Nanobody designs against translation initiation factor 2 subunit beta

The target is translation initiation factor 2 subunit beta, or a domain of it: MSEDYEKLLDRALEQVPKAVLESSRFQIPEAEVAIVGNRTILRNFRSIASALNREPEHLIKYLLRELGVAGNIEGTQAVFQGKFLNTAVDERIRRYVEEFVLCRECGKPDTRLERRERFYILRCEACGARASMRSV

The starting binder is this nanobody, numbered sequentially along its chain: EVQLVESGGGQVETGGSLRLSCQASGSLSDLLLVAWFRQRPGKEREFVATIGISLGRKTYGSSVKGRFTISRDNAKSTVYLQMNSLKPEDTAVYYCYALRLRGESWGQGTQVTVSS

Modelled complex:
């Protein structure tokens, strides 16, 4: 009993869904924000985009729309024409992840966004699912 | 780190219903997603249901779709799994899971036993 039980427990622990466990390496840096005058500097913008495996241009377009301001990418940073705390920026990043990064069939974040003429395809590399998506 | 506490497990006859609860130690608004997984004896832990926190998108495993419903109560920082039309195959330890931008958390599990 003890050896078979221990093997069963080991297999049960190993059976935590690998899609979810592999996504445990999904670690998005906390937004590093500085407010300068009437502007917000997201200092680690490109690190966040890289961790998400997304084009910086796609991410910034989303953030500008959701924050309701103009802005641009400057080097490794994003600049927003408005005052936002890191919590506000993190909230929009969470929305971005749910909408554009998590697979709609298996929930795993191992996805890519493939551009087509007038839309995108979200392709999951874990389960092979595809979903068409509108532009930001 | 967020702590997750499951409750509501127990024994029920085939065709019956149970409602599982998963209470998070902090606000749900800091999470990306909350999910339920289950593990049957001798089997791999399998996905049951998810709810995305920001957009509220729900997904279900094929074996439970139409019978199980995931929901949440933000004021209580709690996510629920309503399990209807239960079958003996649903017997398992059910685990709550939360994903954050910077990590994940698992609950301790709650046993659900469905007798024939």
């Amino acid at each position: 009993m003890s050896e078979d039980y221990e093997k069963l427990l080991d297999r049960a622990l190993e059976q935590v869904p690998k899609a979810v466990l592999e996504s445990s390496r999904f670690q998005i840096p906390e937004a590093e924000v500085a407010i300068v005058g009437n502007r917000t500097i997201l200092r680690n913008f490109r690190s966040i985009a890289s961790a998400l495996n997304r084009e910086p241009e796609h991410l910034i377009k989303y953030l500008l729309r959701e924050l309701g301001v103009a802005g641009n990418i400057e080097g490794t940073q994003a600049v927003f024409q408005g005052k936002f705390l890191n919590t506000a920026v993190d909230e929009r990043i969470r929305r971005y992840v749910e909408e554009f990064v998590l697979c709609r069939e298996c929930g795993k974040p191992d996805t890519r966004l493939e551009r087509r003429e007038r839309f995108y395809i979200l392709r999951c590399e874990a389960c092979g699912a595809r979903a068409s998506m509108r532009s930001v | 780190e967020v702590q997750l506490v499951e409750s509501g497990g127990g024994q029920v006859e085939t065709g019956g219903s149970l409602r599982l609860s998963c209470q998070a130690s902090g606000s749900l608004s800091d999470l990306l997603l909350v999910a339920w997984f289950r593990q049957r004896p001798g089997k791999e832990r399998e996905f049951v249901a998810t709810i995305g926190i920001s957009l509220g998108r729900k997904t279900y495993g094929s074996s439970v779709k139409g019978r199980f419903t995931i929901s949440r109560d933000n004021a209580k920082s709690t996510v629920y799994l309503q399990m209807n039309s239960l079958k003996p195959e649903d017997t398992a330890v059910y685990y709550c899971y939360a994903l954050r931008l910077r990590g994940e958390s698992w609950g301790q599990g709650t046993q659900v036993t469905v007798s024939s």

All structures and binding effects described here are computed, and only experiments could confirm them.

The first design changes the binder's G to H at position 52 in CDR2 and L to Q at position 101 in CDR3. G52 grazes the target's E98, while L101 packs against the target's I28, I93 and R94 and forms a backbone-to-backbone hydrogen bond with I28. In terms of predicted binding, the pair is a large step backward from the starting binder, which remains the running best. No reliable pose emerges. Histidine may crowd CDR2, and polar glutamine may be a poor fit between two isoleucines.

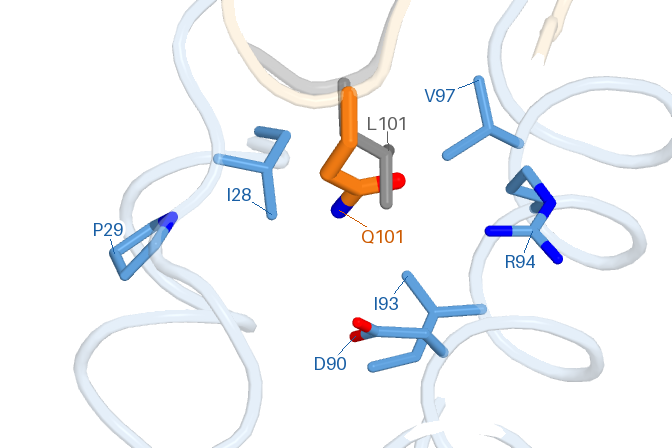
L to Q at position 101, overlaid on the earlier pose near the target's I28, I93 and R94, with the old side chain gray, the new one orange and target residues blue. Here and below, any dashes link polar atoms that lie close in one sampled model; a bond that most other predictions lack is treated as absent in the text.

The next design makes R to G at position 57 in CDR2 and E to N at position 104 in CDR3. R57 lies against the target's R104, a like charge, and the binder's E104 rests on the target's S24. This variant's affinity is estimated to be lower than that of the running best. Neither new residue holds a steady contact, the pose shifts, and the binder's S54 leaves the target's R95. Any relief of charge repulsion is apparently outweighed.

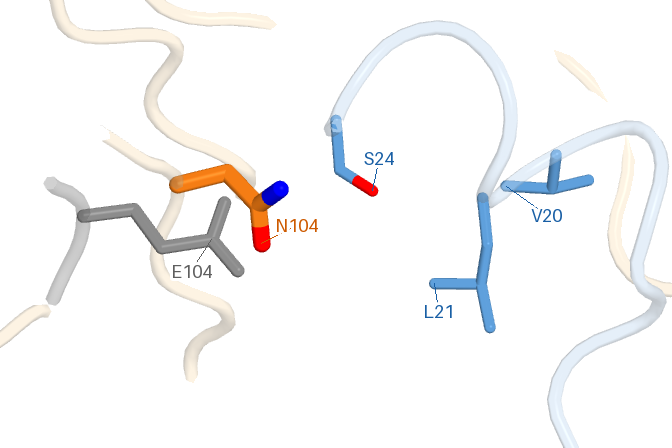
E to N at position 104, with the target's V20, L21 and S24.

Another design pairs G to L at position 52 with R to K at position 100 in CDR3. The old residues only brush the target, at E98 and F26 respectively. Predicted affinity is greatly diminished versus the running best, and the complex cannot be modelled with confidence. Lysine keeps arginine's charge, so the added bulk at 52 is the likelier cause, though the pairing leaves that unproven.

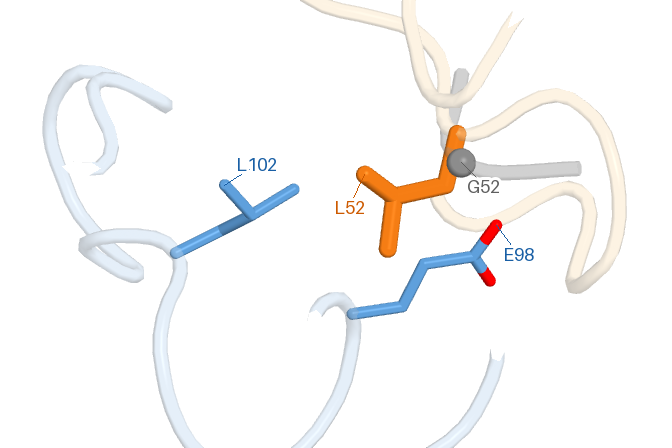
G to L at position 52, with the target's E98 and L102.

D to V at position 30 in CDR1 comes next, together with G to M at position 52. D30 makes slight contact with the target's R94, as G52 does with E98. With these mutations, predicted binding suffers badly, and there is no dependable pose. The recurring change at 52 suggests that this position has little room for a side chain.

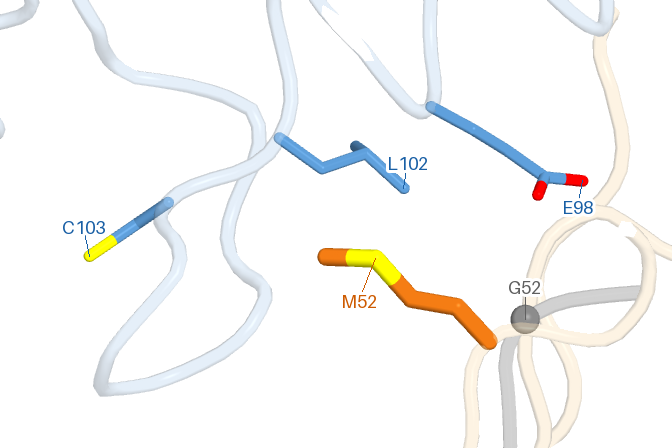
G to M at position 52, with the target's E98, L102 and C103.

The following design makes only D to G at position 30, removing the acidic side chain at the fringe of the target's R94. When this is introduced into the running best, predicted binding improves, and G30 is carried forward. The pose shifts, but glycine still only grazes R94, so the contacts do not explain the gain.

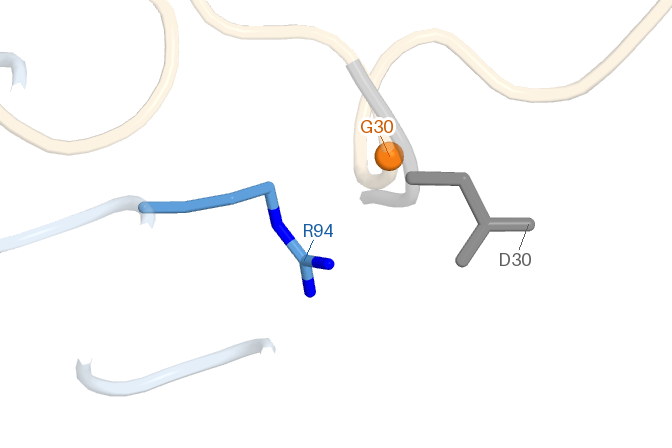
D to G at position 30, with the target's R94.

In CDR2, the next mutation is I to D at position 53, where the isoleucine's backbone hydrogen-bonds to the target's E98. In terms of modelled binding, this is a major step backward from the running best. No trustworthy pose is found. The backbones of binder residues 53 through 56 all engage E98, and an aspartate in this loop probably repels the glutamate it needs to hold.

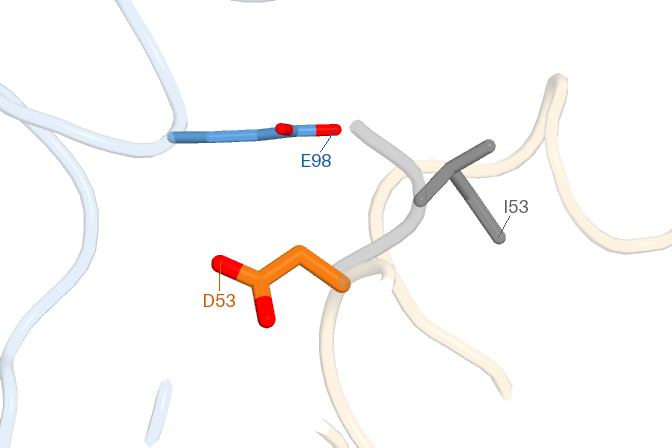
I to D at position 53, with the target's E98.

The next design combines L to S at position 33 in CDR1 with E to S at position 104. In the running best, L33 packs against the target's L102 and G107, and the binder's E104 against the target's S24. The variant's affinity is estimated to be much higher, and both serines join the running best. S33 only skims L102, S104 has no steady contact, and the binder's R57 stops packing on the target's R104. Smaller side chains may let the binder settle more comfortably, and looser contact between the arginines may help, but neither mutation can be credited alone.

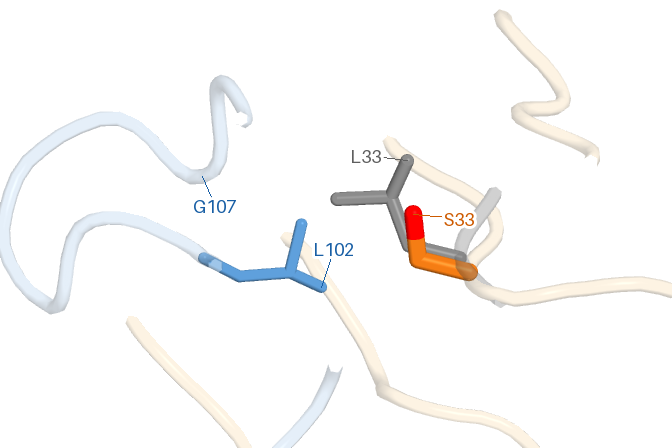
L to S at position 33, with the target's L102 and G107.

L to I at position 32 in CDR1 is then paired with R to G at position 102 in CDR3. L32 sits against the target's F26, R94 and V97. R102 packs on the target's I28 and E30 and hydrogen-bonds to the I28 backbone. Predicted affinity is improved over the running best, and both mutations are kept. I32 retains the leucine's partners and adds the target's E98, while G102 lightly touches the target's F26, Q27 and I28. The binder's L101 now also reaches the target's D90. Closer seating of these hydrophobic side chains may more than repay the loss of the arginine's contacts.

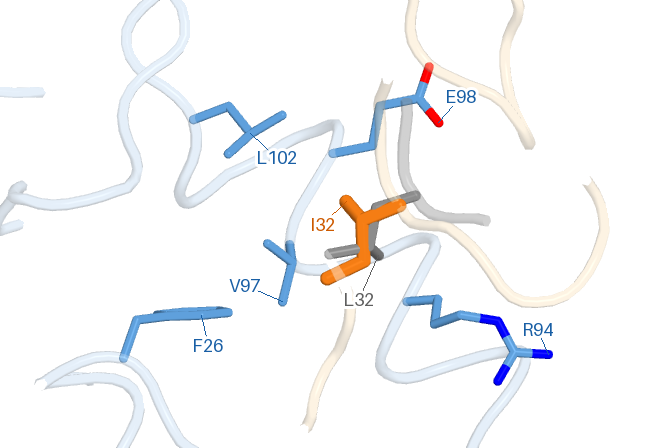
L to I at position 32, with the target's F26, R94, V97, E98 and L102.

Another design makes T to F at position 50 and G to N at position 52, both in CDR2. T50 is in marginal contact with the target's G107, and G52 with its E98. Here, predicted binding suffers severely. F50 packs on the target's C106 and G107 and N52 on E98, but the binder's I53 and G56 lose their backbone hydrogen bonds to E98. The added bulk seems to push the loop off the glutamate, a loss the new packing does not cover.

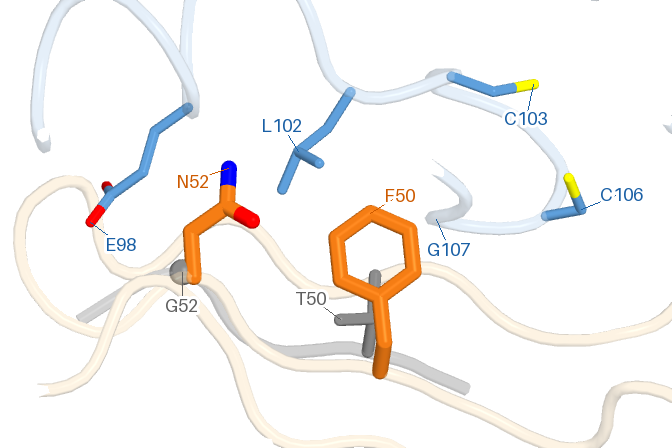
T to F at position 50 and G to N at position 52, with the target's E98, L102, C106 and G107.

The following design makes I to M at position 32 and L to H at position 55 in CDR2. I32 packs on the target's F26, R94, V97 and E98. L55 lies along the target's E98 and E99, with a backbone hydrogen bond to E98. When both mutations enter the running best, predicted binding declines steeply, leaving no convincing pose. Flexible methionine may fit less snugly than isoleucine, or histidine may lie poorly against the target's helix.

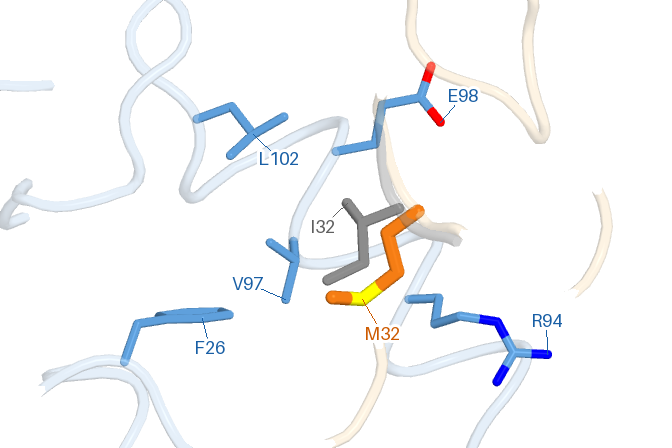
I to M at position 32, overlaid on the earlier pose near the target's F26, R94, V97 and E98.

I to M at position 32 appears again, now with G to F at position 52. The isoleucine occupies the target's patch around F26 and V97, and the glycine just reaches its E98. In terms of computed binding, this is a large step backward from the running best. M32 keeps the isoleucine's partners, and F52 packs on the target's E98, L102 and G107. The binder's S54 gains a hydrogen bond to E98, but G56 loses its backbone bond there, and R57 presses against the target's R104 again. As with asparagine, filling position 52 appears to disturb the loop's grip on E98.

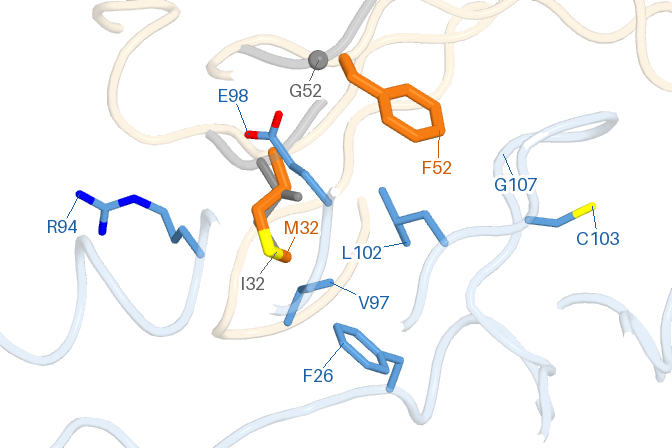
I to M at position 32 and G to F at position 52, with the target's F26, V97, E98, L102 and G107.

The next design makes G to L at position 30, where glycine has only glancing contact with the target's R94. Its affinity is estimated to be close to that of the running best, which keeps G30. Leucine also just grazes R94, and the binder's S29 gains a backbone hydrogen bond to that arginine. Since a large side chain is tolerated, the earlier gain here may owe more to removing aspartate than to having glycine.

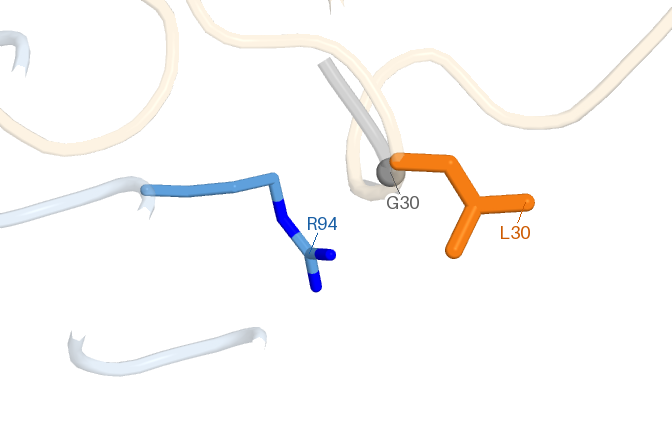
G to L at position 30, with the target's R94.

I to F at position 32 is then combined with S to W at position 104. I32 contacts the target's F26, R94, V97 and E98, while S104 by now brushes the target's S23. Predicted affinity is sharply diminished versus the running best. F32 picks up the target's I28 but leaves E98, and W104 packs on the target's L21 and S24. The pose shifts: the binder's L55 gains the target's R95, but L101 loses the target's D90 and I93, and T59 loses its E105. One or both rings probably lever the binder out of its seat.

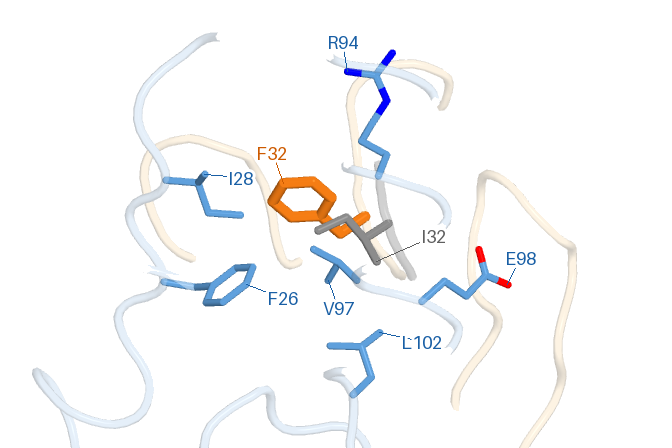
I to F at position 32, with the target's F26, I28, R94, V97 and E98.

Another design makes R to S at position 57, replacing the positive charge near the target's R104. Predicted binding is essentially unaffected, and the running best keeps R57. Serine hydrogen-bonds to the target's E98 through both backbone and side chain. Removing a like charge and adding hydrogen bonds both look favorable, so the contacts leave this flat result unexplained.

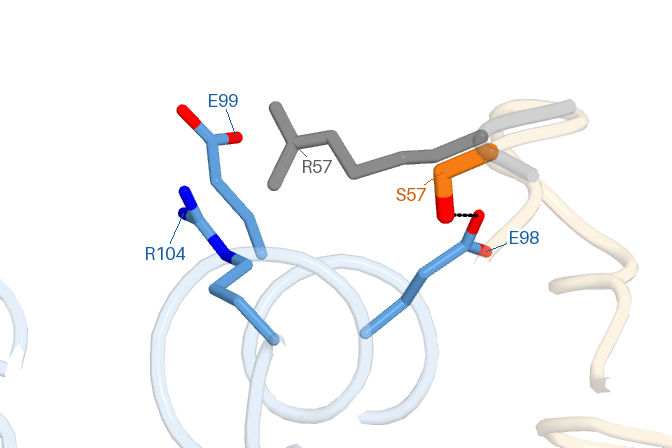
R to S at position 57, with the target's E98, E99 and R104.

R to G at position 57 is next, alongside L to K at position 99 in CDR3. R57 is near the target's R104, and L99 packs against the target's F26 and P109. When the pair is introduced into the running best, predicted binding declines heavily, and no reliable pose remains. A charged lysine is a poor match for those nonpolar rings. Glycine may also loosen CDR2, since serine is tolerated at 57 while both designs with glycine fare worse.

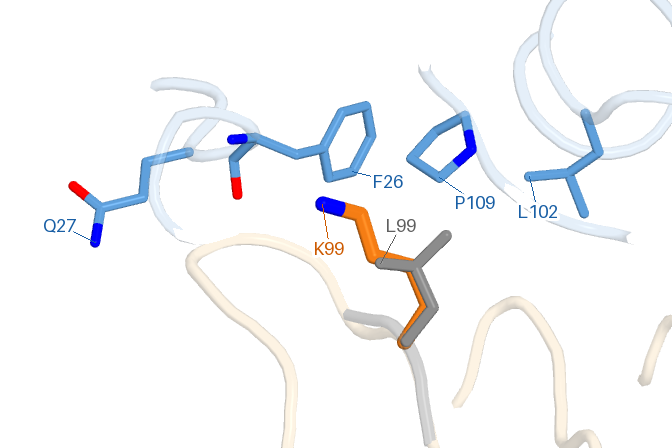
L to K at position 99, overlaid on the earlier pose near the target's F26, L102 and P109.

The following design makes I to P at position 53 and L to F at position 55. Both old residues bond to the target's E98 through their backbones, and L55 also packs on E98 and E99. In terms of predicted binding, this is a long step backward from the running best. The complex cannot be placed with confidence. Proline has no backbone NH to offer a glutamate and may bend the loop, while phenylalanine could crowd it.

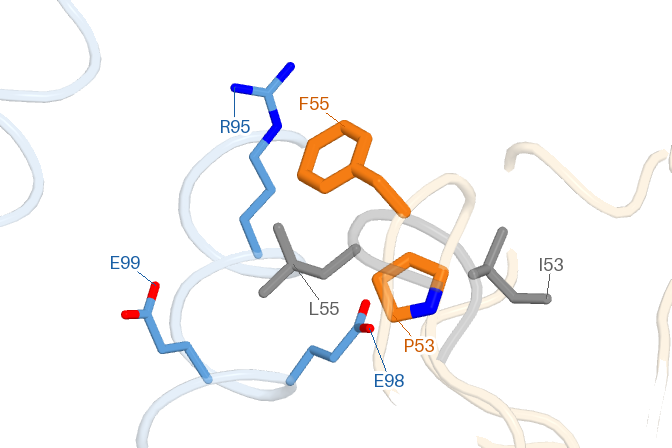
I to P at position 53 and L to F at position 55, overlaid on the earlier pose near the target's R95, E98 and E99.

Another design makes G to N at position 52 and I to N at position 53. G52 skims the target's E98, and the I53 backbone hydrogen-bonds to it. The variant's affinity is estimated to be far below that of the running best, and it has no dependable pose. Asparagine may crowd position 52, and isoleucine may be needed to support the loop's shape, which would fit the results with aspartate and proline too.

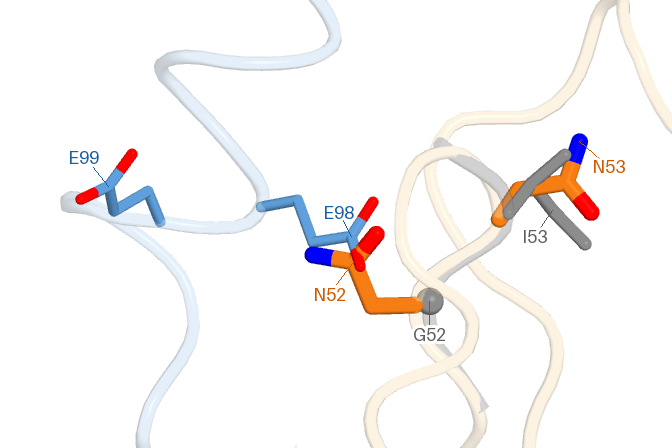
G to N at position 52 and I to N at position 53, overlaid on the earlier pose near the target's E98 and E99.

The best design overall carries D to G at position 30, L to I at position 32, L to S at position 33, R to G at position 102 and E to S at position 104. It is predicted to bind far better than the starting nanobody, with a confidently modelled interface.

Its sequence is: EVQLVESGGGQVETGGSLRLSCQASGSLSGLISVAWFRQRPGKEREFVATIGISLGRKTYGSSVKGRFTISRDNAKSTVYLQMNSLKPEDTAVYYCYALRLGGSSWGQGTQVTVSS

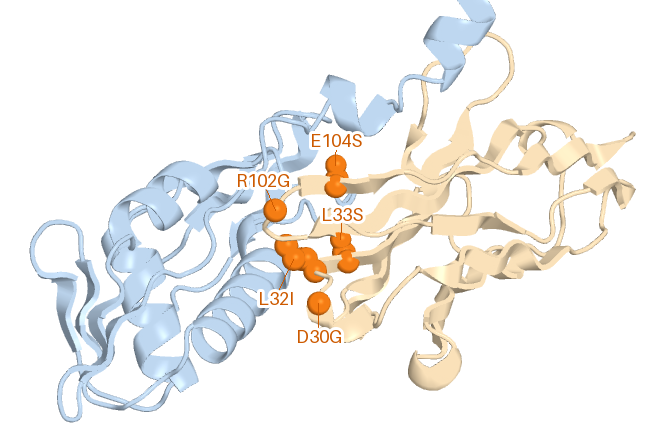
The whole final complex, with the target pale blue, the binder pale orange and the side chains that differ from the start as orange spheres.

The predictions favor a binder that holds the target's E98 with the backbone of CDR2 residues 53 through 56, keeping G52, I53 and L55. Every design with a side chain at 52 fares much worse, although each also carries a second mutation. Medium-sized aliphatic side chains appear to suit the rest of the core: I32 against the target's F26, R94 and V97, L99 against its F26 and P109, and L101 against its I28, D90, I93 and R94, with a backbone hydrogen bond to I28. Further contacts come from the binder's T59 on the target's R104 and E105, and from framework residues F37, F47 and W106 on the target's K108, E105 and C106, and A19 respectively.

Around that core, the predictions favor small residues at binder positions 33, 102 and 104, though these gains come from paired mutations. Position 30 accepts glycine or leucine, and position 57 accepts arginine or serine. They argue against aspartate at 53 and, less directly, against proline there, glycine at 57, polar or charged replacements for L99 and L101, and methionine or phenylalanine at 32. Above all, they disfavor extra bulk that buys new contacts at the cost of the backbone bonds to E98 or the seating of L101.